The starting design is a minibinder of 76 residues, set against a dinitrogenase iron-molybdenum cofactor biosynthesis domain-containing protein from Bacillales.

Target sequence: MRSMIIALVLDHDENIVPIIDGTIVRIYDTESGKYQDYPNPALHLKEGRRGAVLRFAQEKGAAVFASPPKTFCELSYAKAQENHIQFCQLDGPITFDAFQELFNNGKILIKDHLPAQEIVPS

Starting design: NPYYDFFSRLSEREQRRELQRRTRDPRFRREFARYLQEAIRESGRGRLSREERRFYIRMIRLFHEYYPGFEEFFEQ

Computed backbone of the complex, before any changes:
Amino acid sequence: MRSMIIALVLDHDENIVPIIDGTIVRIYDTESGKYQDYPNPALHLKEGRRGAVLRFAQEKGAAVFASPPKTFCELSYAKAQENHIQFCQLDGPITFDAFQELFNNGKILIKDHLPAQEIVPS
Amino acid sequence: NPYYDFFSRLSEREQRRELQRRTRDPRFRREFARYLQEAIRESGRGRLSREERRFYIRMIRLFHEYYPGFEEFFEQ
């Protein structure tokens, strides 16, 4: 029932972390349960990192972005909303395995908006 | 895999030193990038353990420090 393509950014422990804190972007297909990993485009950028990763994820087909607090800044958040990206709102970092379990059990909140306190000032 | 066997037994400091030394060789760059790409594919198919996944993610970060252009191999 919940078929979607979710982008998540992971650190080396496979924790879902803010865009600028991770090493890879995982493009996760909830229907198949499979994913494809890519080096995080932010690794080689000095500026526009969050926006670049958002565009990359959308190019790979993601319509949803997993978002612990401070994943998006004001500018990238506005762009995500303009592009109709939805968010898996997370209270903090969790492992991908924990995320999969929570998502499959209907425990992940998917929203059109994020709380203002989770958005980094641009 | 010989890269996994060799690097996974090293401390992070030793991994950095070995990567720094070896990335000066273009043949190593290509072969290690190919290894990482294959590991990524195997991971997406569910064929890697958690420790193997943690390993290649760490290697991507470290490899990027000494060879920032390696992402080109992942577009093919």
């Amino acid at each position: 029932m919940r078929s979607m393509i979710i982008a998540l950014v992971l650190d080396h422990d496979e924790n879902i972390v803010p865009i600028i804190d991770g090493t890879i972007v995982r493009i996760y297909d909830t229907e198949s349960g499979k994913y494809q990993d890519y080096p995080n485009p932010a690794l080689h950028l000095k500026e526009g990192r969050r926006g670049a990763v958002l565009r990359f994820a959308q190019e790979k087909g993601a319509a949803v972005f997993a978002s612990p607090p401070k994943t998006f800044c004001e500018l990238s958040y506005a762009k995500a909303q303009e592009n109709h990206i939805q968010f898996c709102q997370l209270d903090g970092p969790i492992t991908f395995d924990a995320f999969q379990e929570l998502f499959n059990n209907g425990k992940i909140l998917i929203k059109d908006h994020l709380p203002a306190q989770e958005i980094v000032p641009s | 895999n010989p890269y996994y066997d060799f690097f996974s037994r090293l401390s992070e400091r030793e991994q950095r030193r070995e990567l720094q030394r070896r990335t000066r060789d273009p043949r190593f760059r290509r072969e290690f990038a190919r290894y990482l790409q294959e590991a990524i594919r195997e991971s997406g198919r569910g064929r890697l353990s958690r420790e193997e996944r943690r390993f290649y993610i760490r290697m991507i970060r470290l490899f990027h420090e000494y060879y920032p252009g390696f992402e080109e191999f992942f577009e093919q």

The binder's fourth helix lies across the target's H12–E14 loop and the strand residues T23 and I24, reaching L43 and H44 on a target helix. Its third helix meets the strand bearing Y35 and D37, and its fifth rests on P39. Nothing here has been assayed: the structures and all effects on binding are a model's predictions.

We begin with I57Y, R58S and R61Q, a variant predicted to perform far worse than the starting design. Binder I57 packs against target H12, T23 and I24; tyrosine gives up T23 and hydrogen-bonds to E14 and R26. S58 only grazes H12, which Q61 now engages. Elsewhere, hydrogen bonds to target Y35 and D37 disappear. The new polar contacts may not repay those losses, but we cannot single out one substitution.

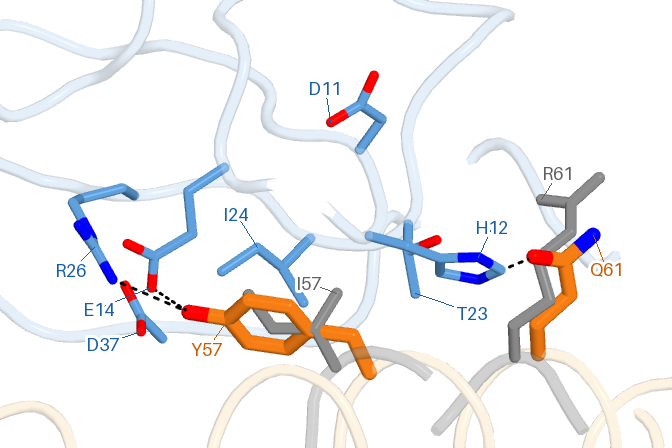
I57Y and R61Q near target H12, E14, T23 and I24, with old side chains gray, new ones orange and target residues blue. Here and below, any dashes link polar atoms that lie close in one sampled model; a bond that most other predictions lack is treated as absent in the text.

Next come R50Q, R61V and F74R, and the predicted effect on binding is a large reduction. Both original arginines make only glancing contact, while binder F74 packs on target P39. The variant cannot be placed reliably, so we have no new contacts to read. Putting a charge where a ring meets proline is one plausible cost.

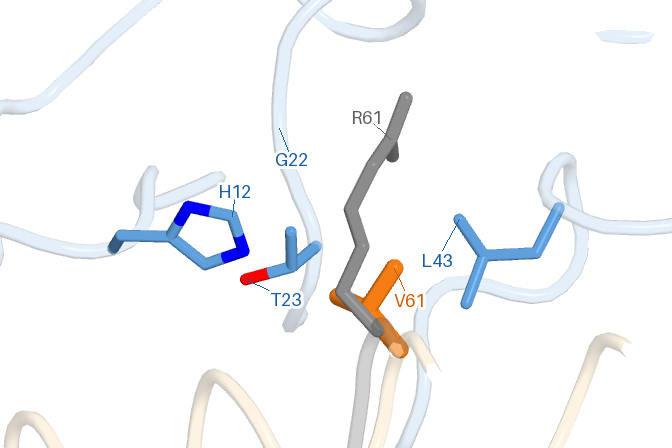
R61V near target H12, G22, T23 and L43.

In silico, Y56I should lower affinity. Binder Y56 hydrogen-bonds to target D37, whereas isoleucine, shorter and without a hydroxyl, finds no lasting partner. That polar link appears worth having.

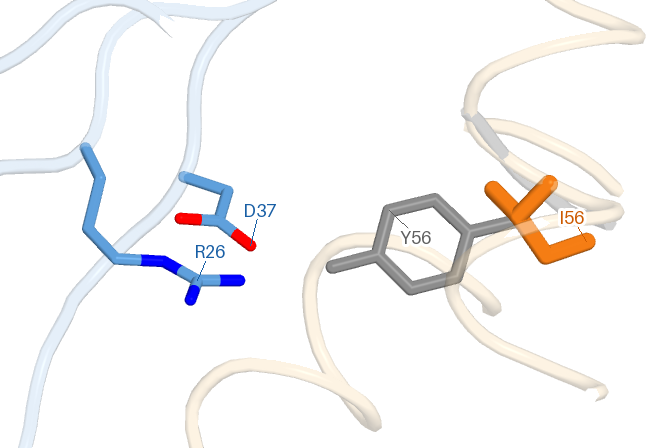
Y56I beside target R26 and D37.

R53E falls among the substitutions predicted to reduce affinity sharply. Binder R53 forms salt bridges with target E14 and D97, despite lying near the positive R26. Glutamate leaves the pose uncertain, probably because it puts a negative charge among those acids.

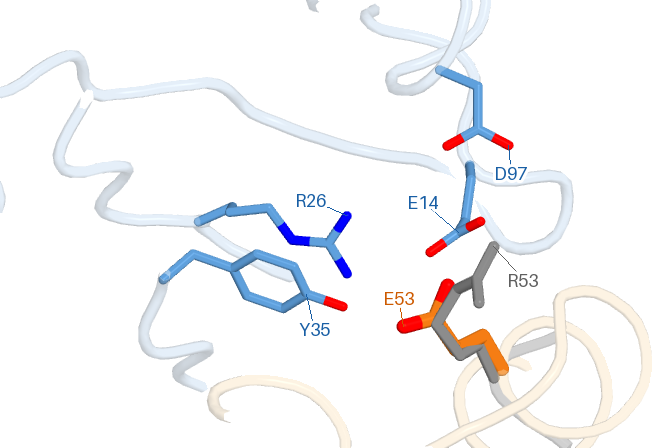
R53E laid onto the earlier pose, with target E14, R26, Y35 and D97.

The S43T variant is expected to be a weaker binder than the working design, which is still our starting sequence. Binder S43 hydrogen-bonds to target Y35, including through the backbone; threonine merely packs there. It keeps a hydroxyl, but its extra methyl may spoil the geometry.

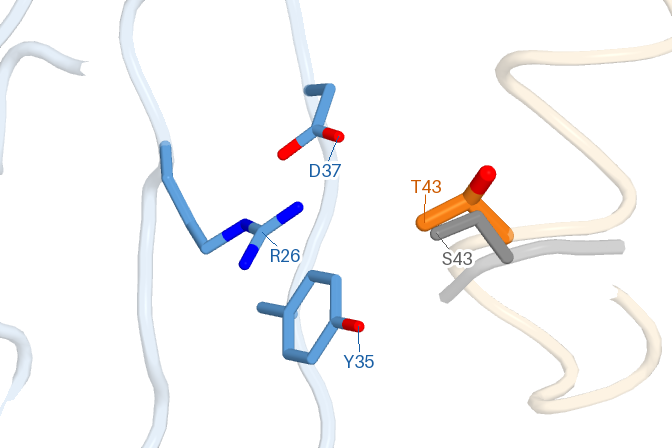
S43T beside target R26, Y35 and D37.

With H64S, the modelled hold on the target is tighter. Binder H64 packs on target L43 and H44 and hydrogen-bonds to the L43 backbone; serine retains only the L43 packing. Meanwhile, binder E71 gains a hydrogen bond to H44, and R54 shifts its packing from D13 to H12. Perhaps the smaller side chain lets its neighbours settle. H64S enters the working design.

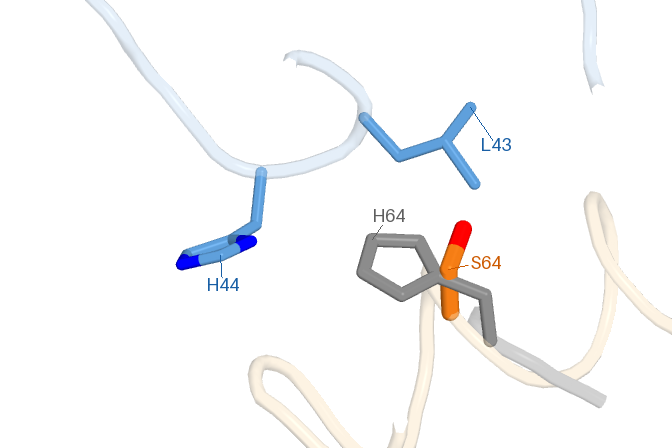
H64S beside target L43 and H44.

The I57R variant is predicted to perform far worse than this new working design. Isoleucine fits against target H12, T23 and I24, while arginine yields no dependable pose. A long, charged side chain seems poorly suited to a spot filled by compact hydrocarbon.

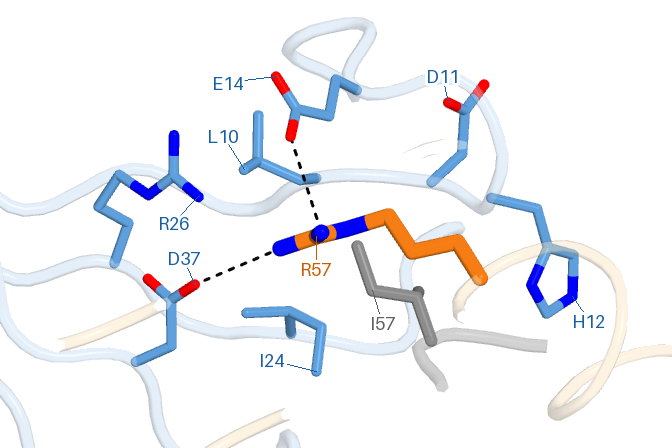
I57R among target residues including H12, E14, I24 and R26.

Combining R53E, Y56F and I57F brings a large reduction in computed binding, and the placement is again unresolved. Together they remove the positive partner of target E14 and the hydroxyl serving D37, and add bulk against I24. R53E was very costly alone, so this says little about either phenylalanine.

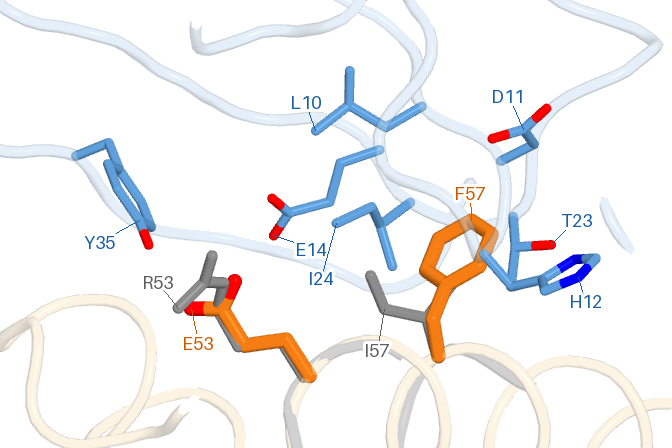
I57F and R53E laid onto the earlier pose, near target H12, E14, T23 and I24.

By the calculation, R53F should lower affinity greatly. Phenylalanine cannot replace the salt bridge to target E14, and no trustworthy pose emerges. Since both a neutral and an acidic replacement fare badly, the arginine's positive charge probably matters.

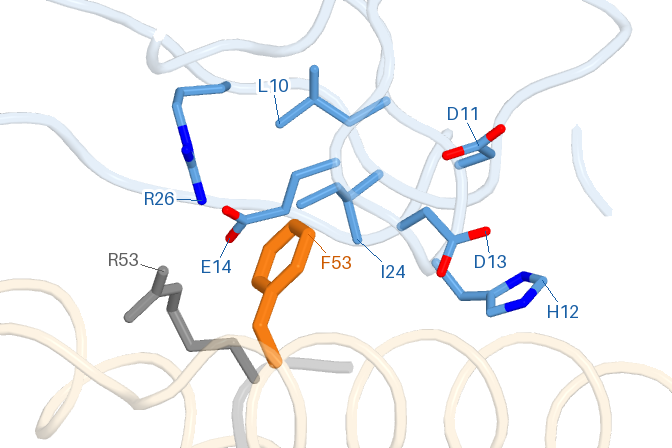
R53F laid onto the earlier pose, near target D13, E14 and R26.

R54N, R61D and E75D together are classed as strongly affinity-reducing in the prediction. In the working design, binder R54 pairs with target D13, R61 hydrogen-bonds to T23 and the G22 backbone, and E75 just brushes K60. The variant has no clear binding position. Losing two arginines near an acidic loop could explain that, though their effects are entangled.

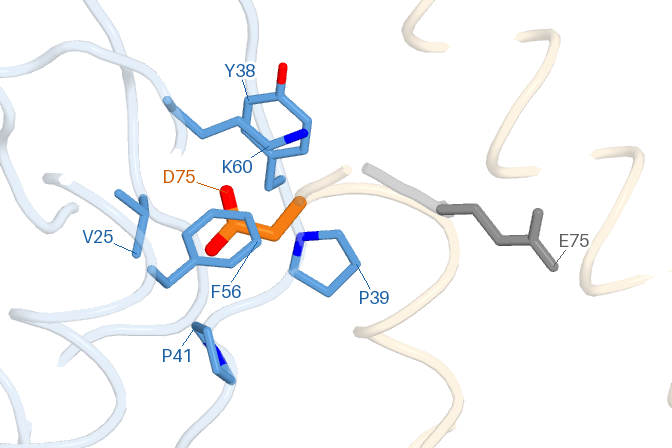
E75D laid onto the earlier pose, near target Y38, P39 and K60.

G44Y makes a far weaker predicted binder than the working design. Binder G44 scarcely reaches target Y35. Tyrosine packs on both K34 and Y35, but the neighbouring S43 loses its hydrogen bonds to Y35, and E71 its bond to H44. As with S43T, added bulk seems to disrupt a close polar fit.

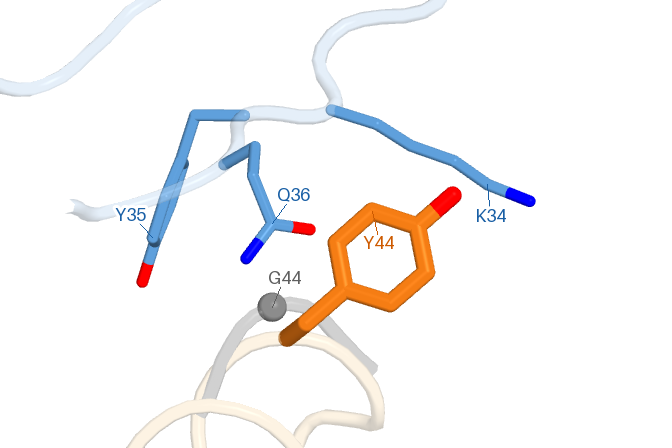
G44Y beside target K34, Y35 and Q36.

With F74V, the computed hold is looser. Valine still packs on target P39, and binder I40 joins it, so the contacts alone do not explain the decline. A broad aromatic face may simply cover the proline ring better.

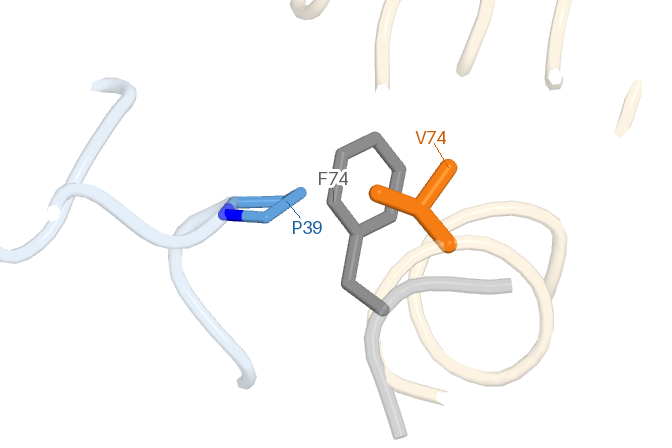
F74V beside target P39.

The variant carrying D5N, R58M and F70M is predicted to outperform the working design. Binder position 5 has no persistent target contact before or after. M58 takes over the packing on target H12, and M70 that on P39. Binder R53 is no longer close to the like charge of R26, although S64 loses its packing on L43 and E71 its packing on P39. Flexible, nonpolar methionines may suit these rings, but no substitution earns individual credit. All three are carried forward.

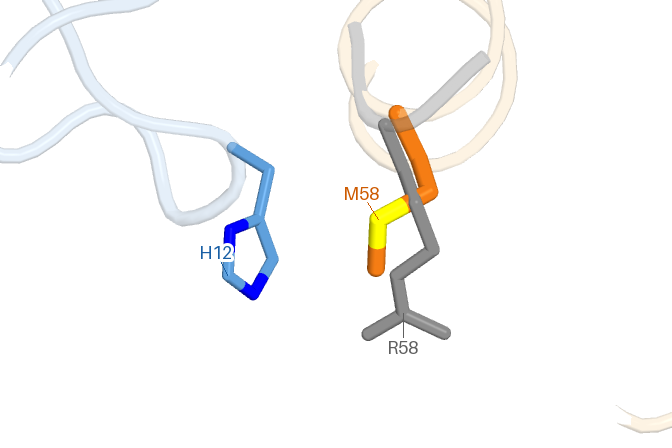
R58M beside target H12.

For R54K, E65I and F74P, the expected effect is reduced binding. Binder K54 keeps the salt bridge to target D13 but loses the packing on H12, and position 65 stays out of steady contact. P74 lets go of target P39, and proline may also disturb the binder's helix. That agrees with the F74V result, without isolating the cause.

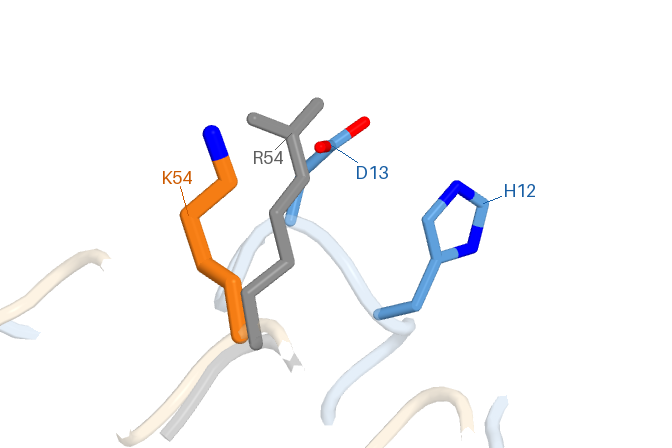
R54K beside target H12 and D13.

In the model, S43A, R54M and R61K should lower affinity sharply, and they leave no convincing pose. Alanine lacks the hydroxyl for target Y35, methionine cannot form a salt bridge with D13, and lysine replaces an arginine that packs on T23. Any of these could contribute.

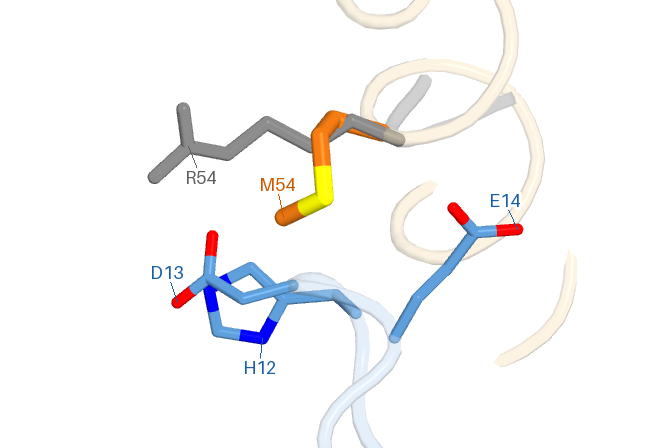
R54M laid onto the earlier pose, with target H12, D13 and E14.

E71H is predicted to be affinity-enhancing. In the working design, binder E71 packs only on target H44. Histidine reaches P39, L43 and H44, and binder S64 regains its contact with L43. Its ring plausibly fits this partly nonpolar patch better than a carboxylate, even though R53 is again near target R26. We keep E71H.

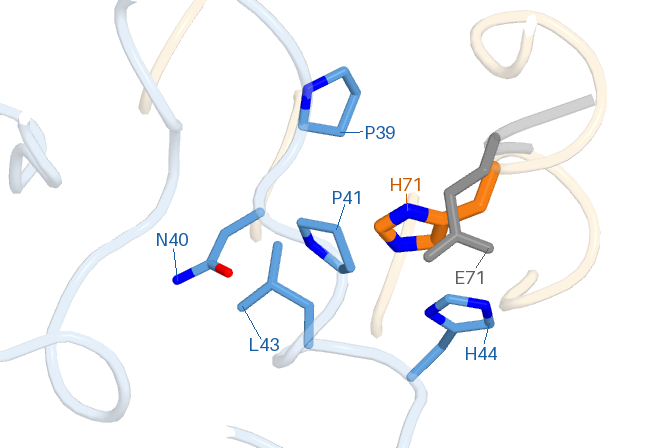
E71H beside target P39, L43 and H44.

That gives us the best design of the run, carrying D5N, R58M, H64S, F70M and E71H. Its interface is modelled with confidence, and it is predicted to bind far better than the start.

Final design: NPYYNFFSRLSEREQRRELQRRTRDPRFRREFARYLQEAIRESGRGRLSREERRFYIMMIRLFSEYYPGMHEFFEQ

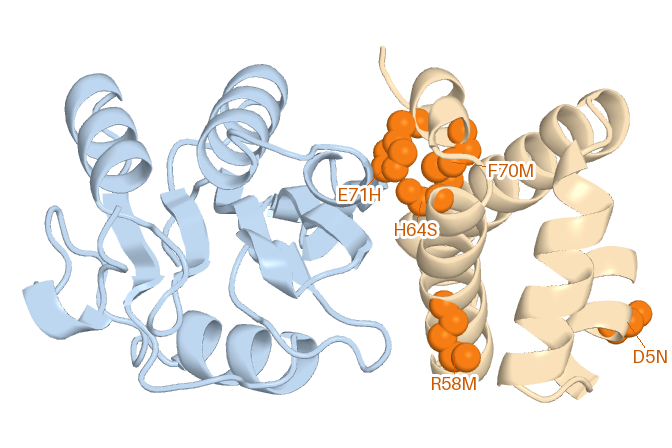
The final complex, with the target pale blue, the binder pale orange and the side chains that differ from the start as orange spheres.

So what does this target want? At its acidic loop, the predictions favor arginine at binder position 53, facing E14. Arginine at 54, facing D13, also looks useful, though it is only ever changed alongside other residues. Compact, nonpolar I57 suits H12, T23 and I24, with M58 and I60 packing nearby. Along the target's Y35–D37 strand, the favored arrangement is serine at 43, glycine at 44 and the tyrosine hydroxyl at 56.

Around target P39, L43 and H44, the predictions favor a small serine at binder position 64, histidine at 71 and phenylalanine at 74, with methionine accommodated at 70. They argue against removing or reversing the charge at 53, putting arginine at 57, crowding 43 or 44, and stripping the rings from 56 or 74. A substitution that adds contacts can still lower predicted affinity, so check what its neighbours lose.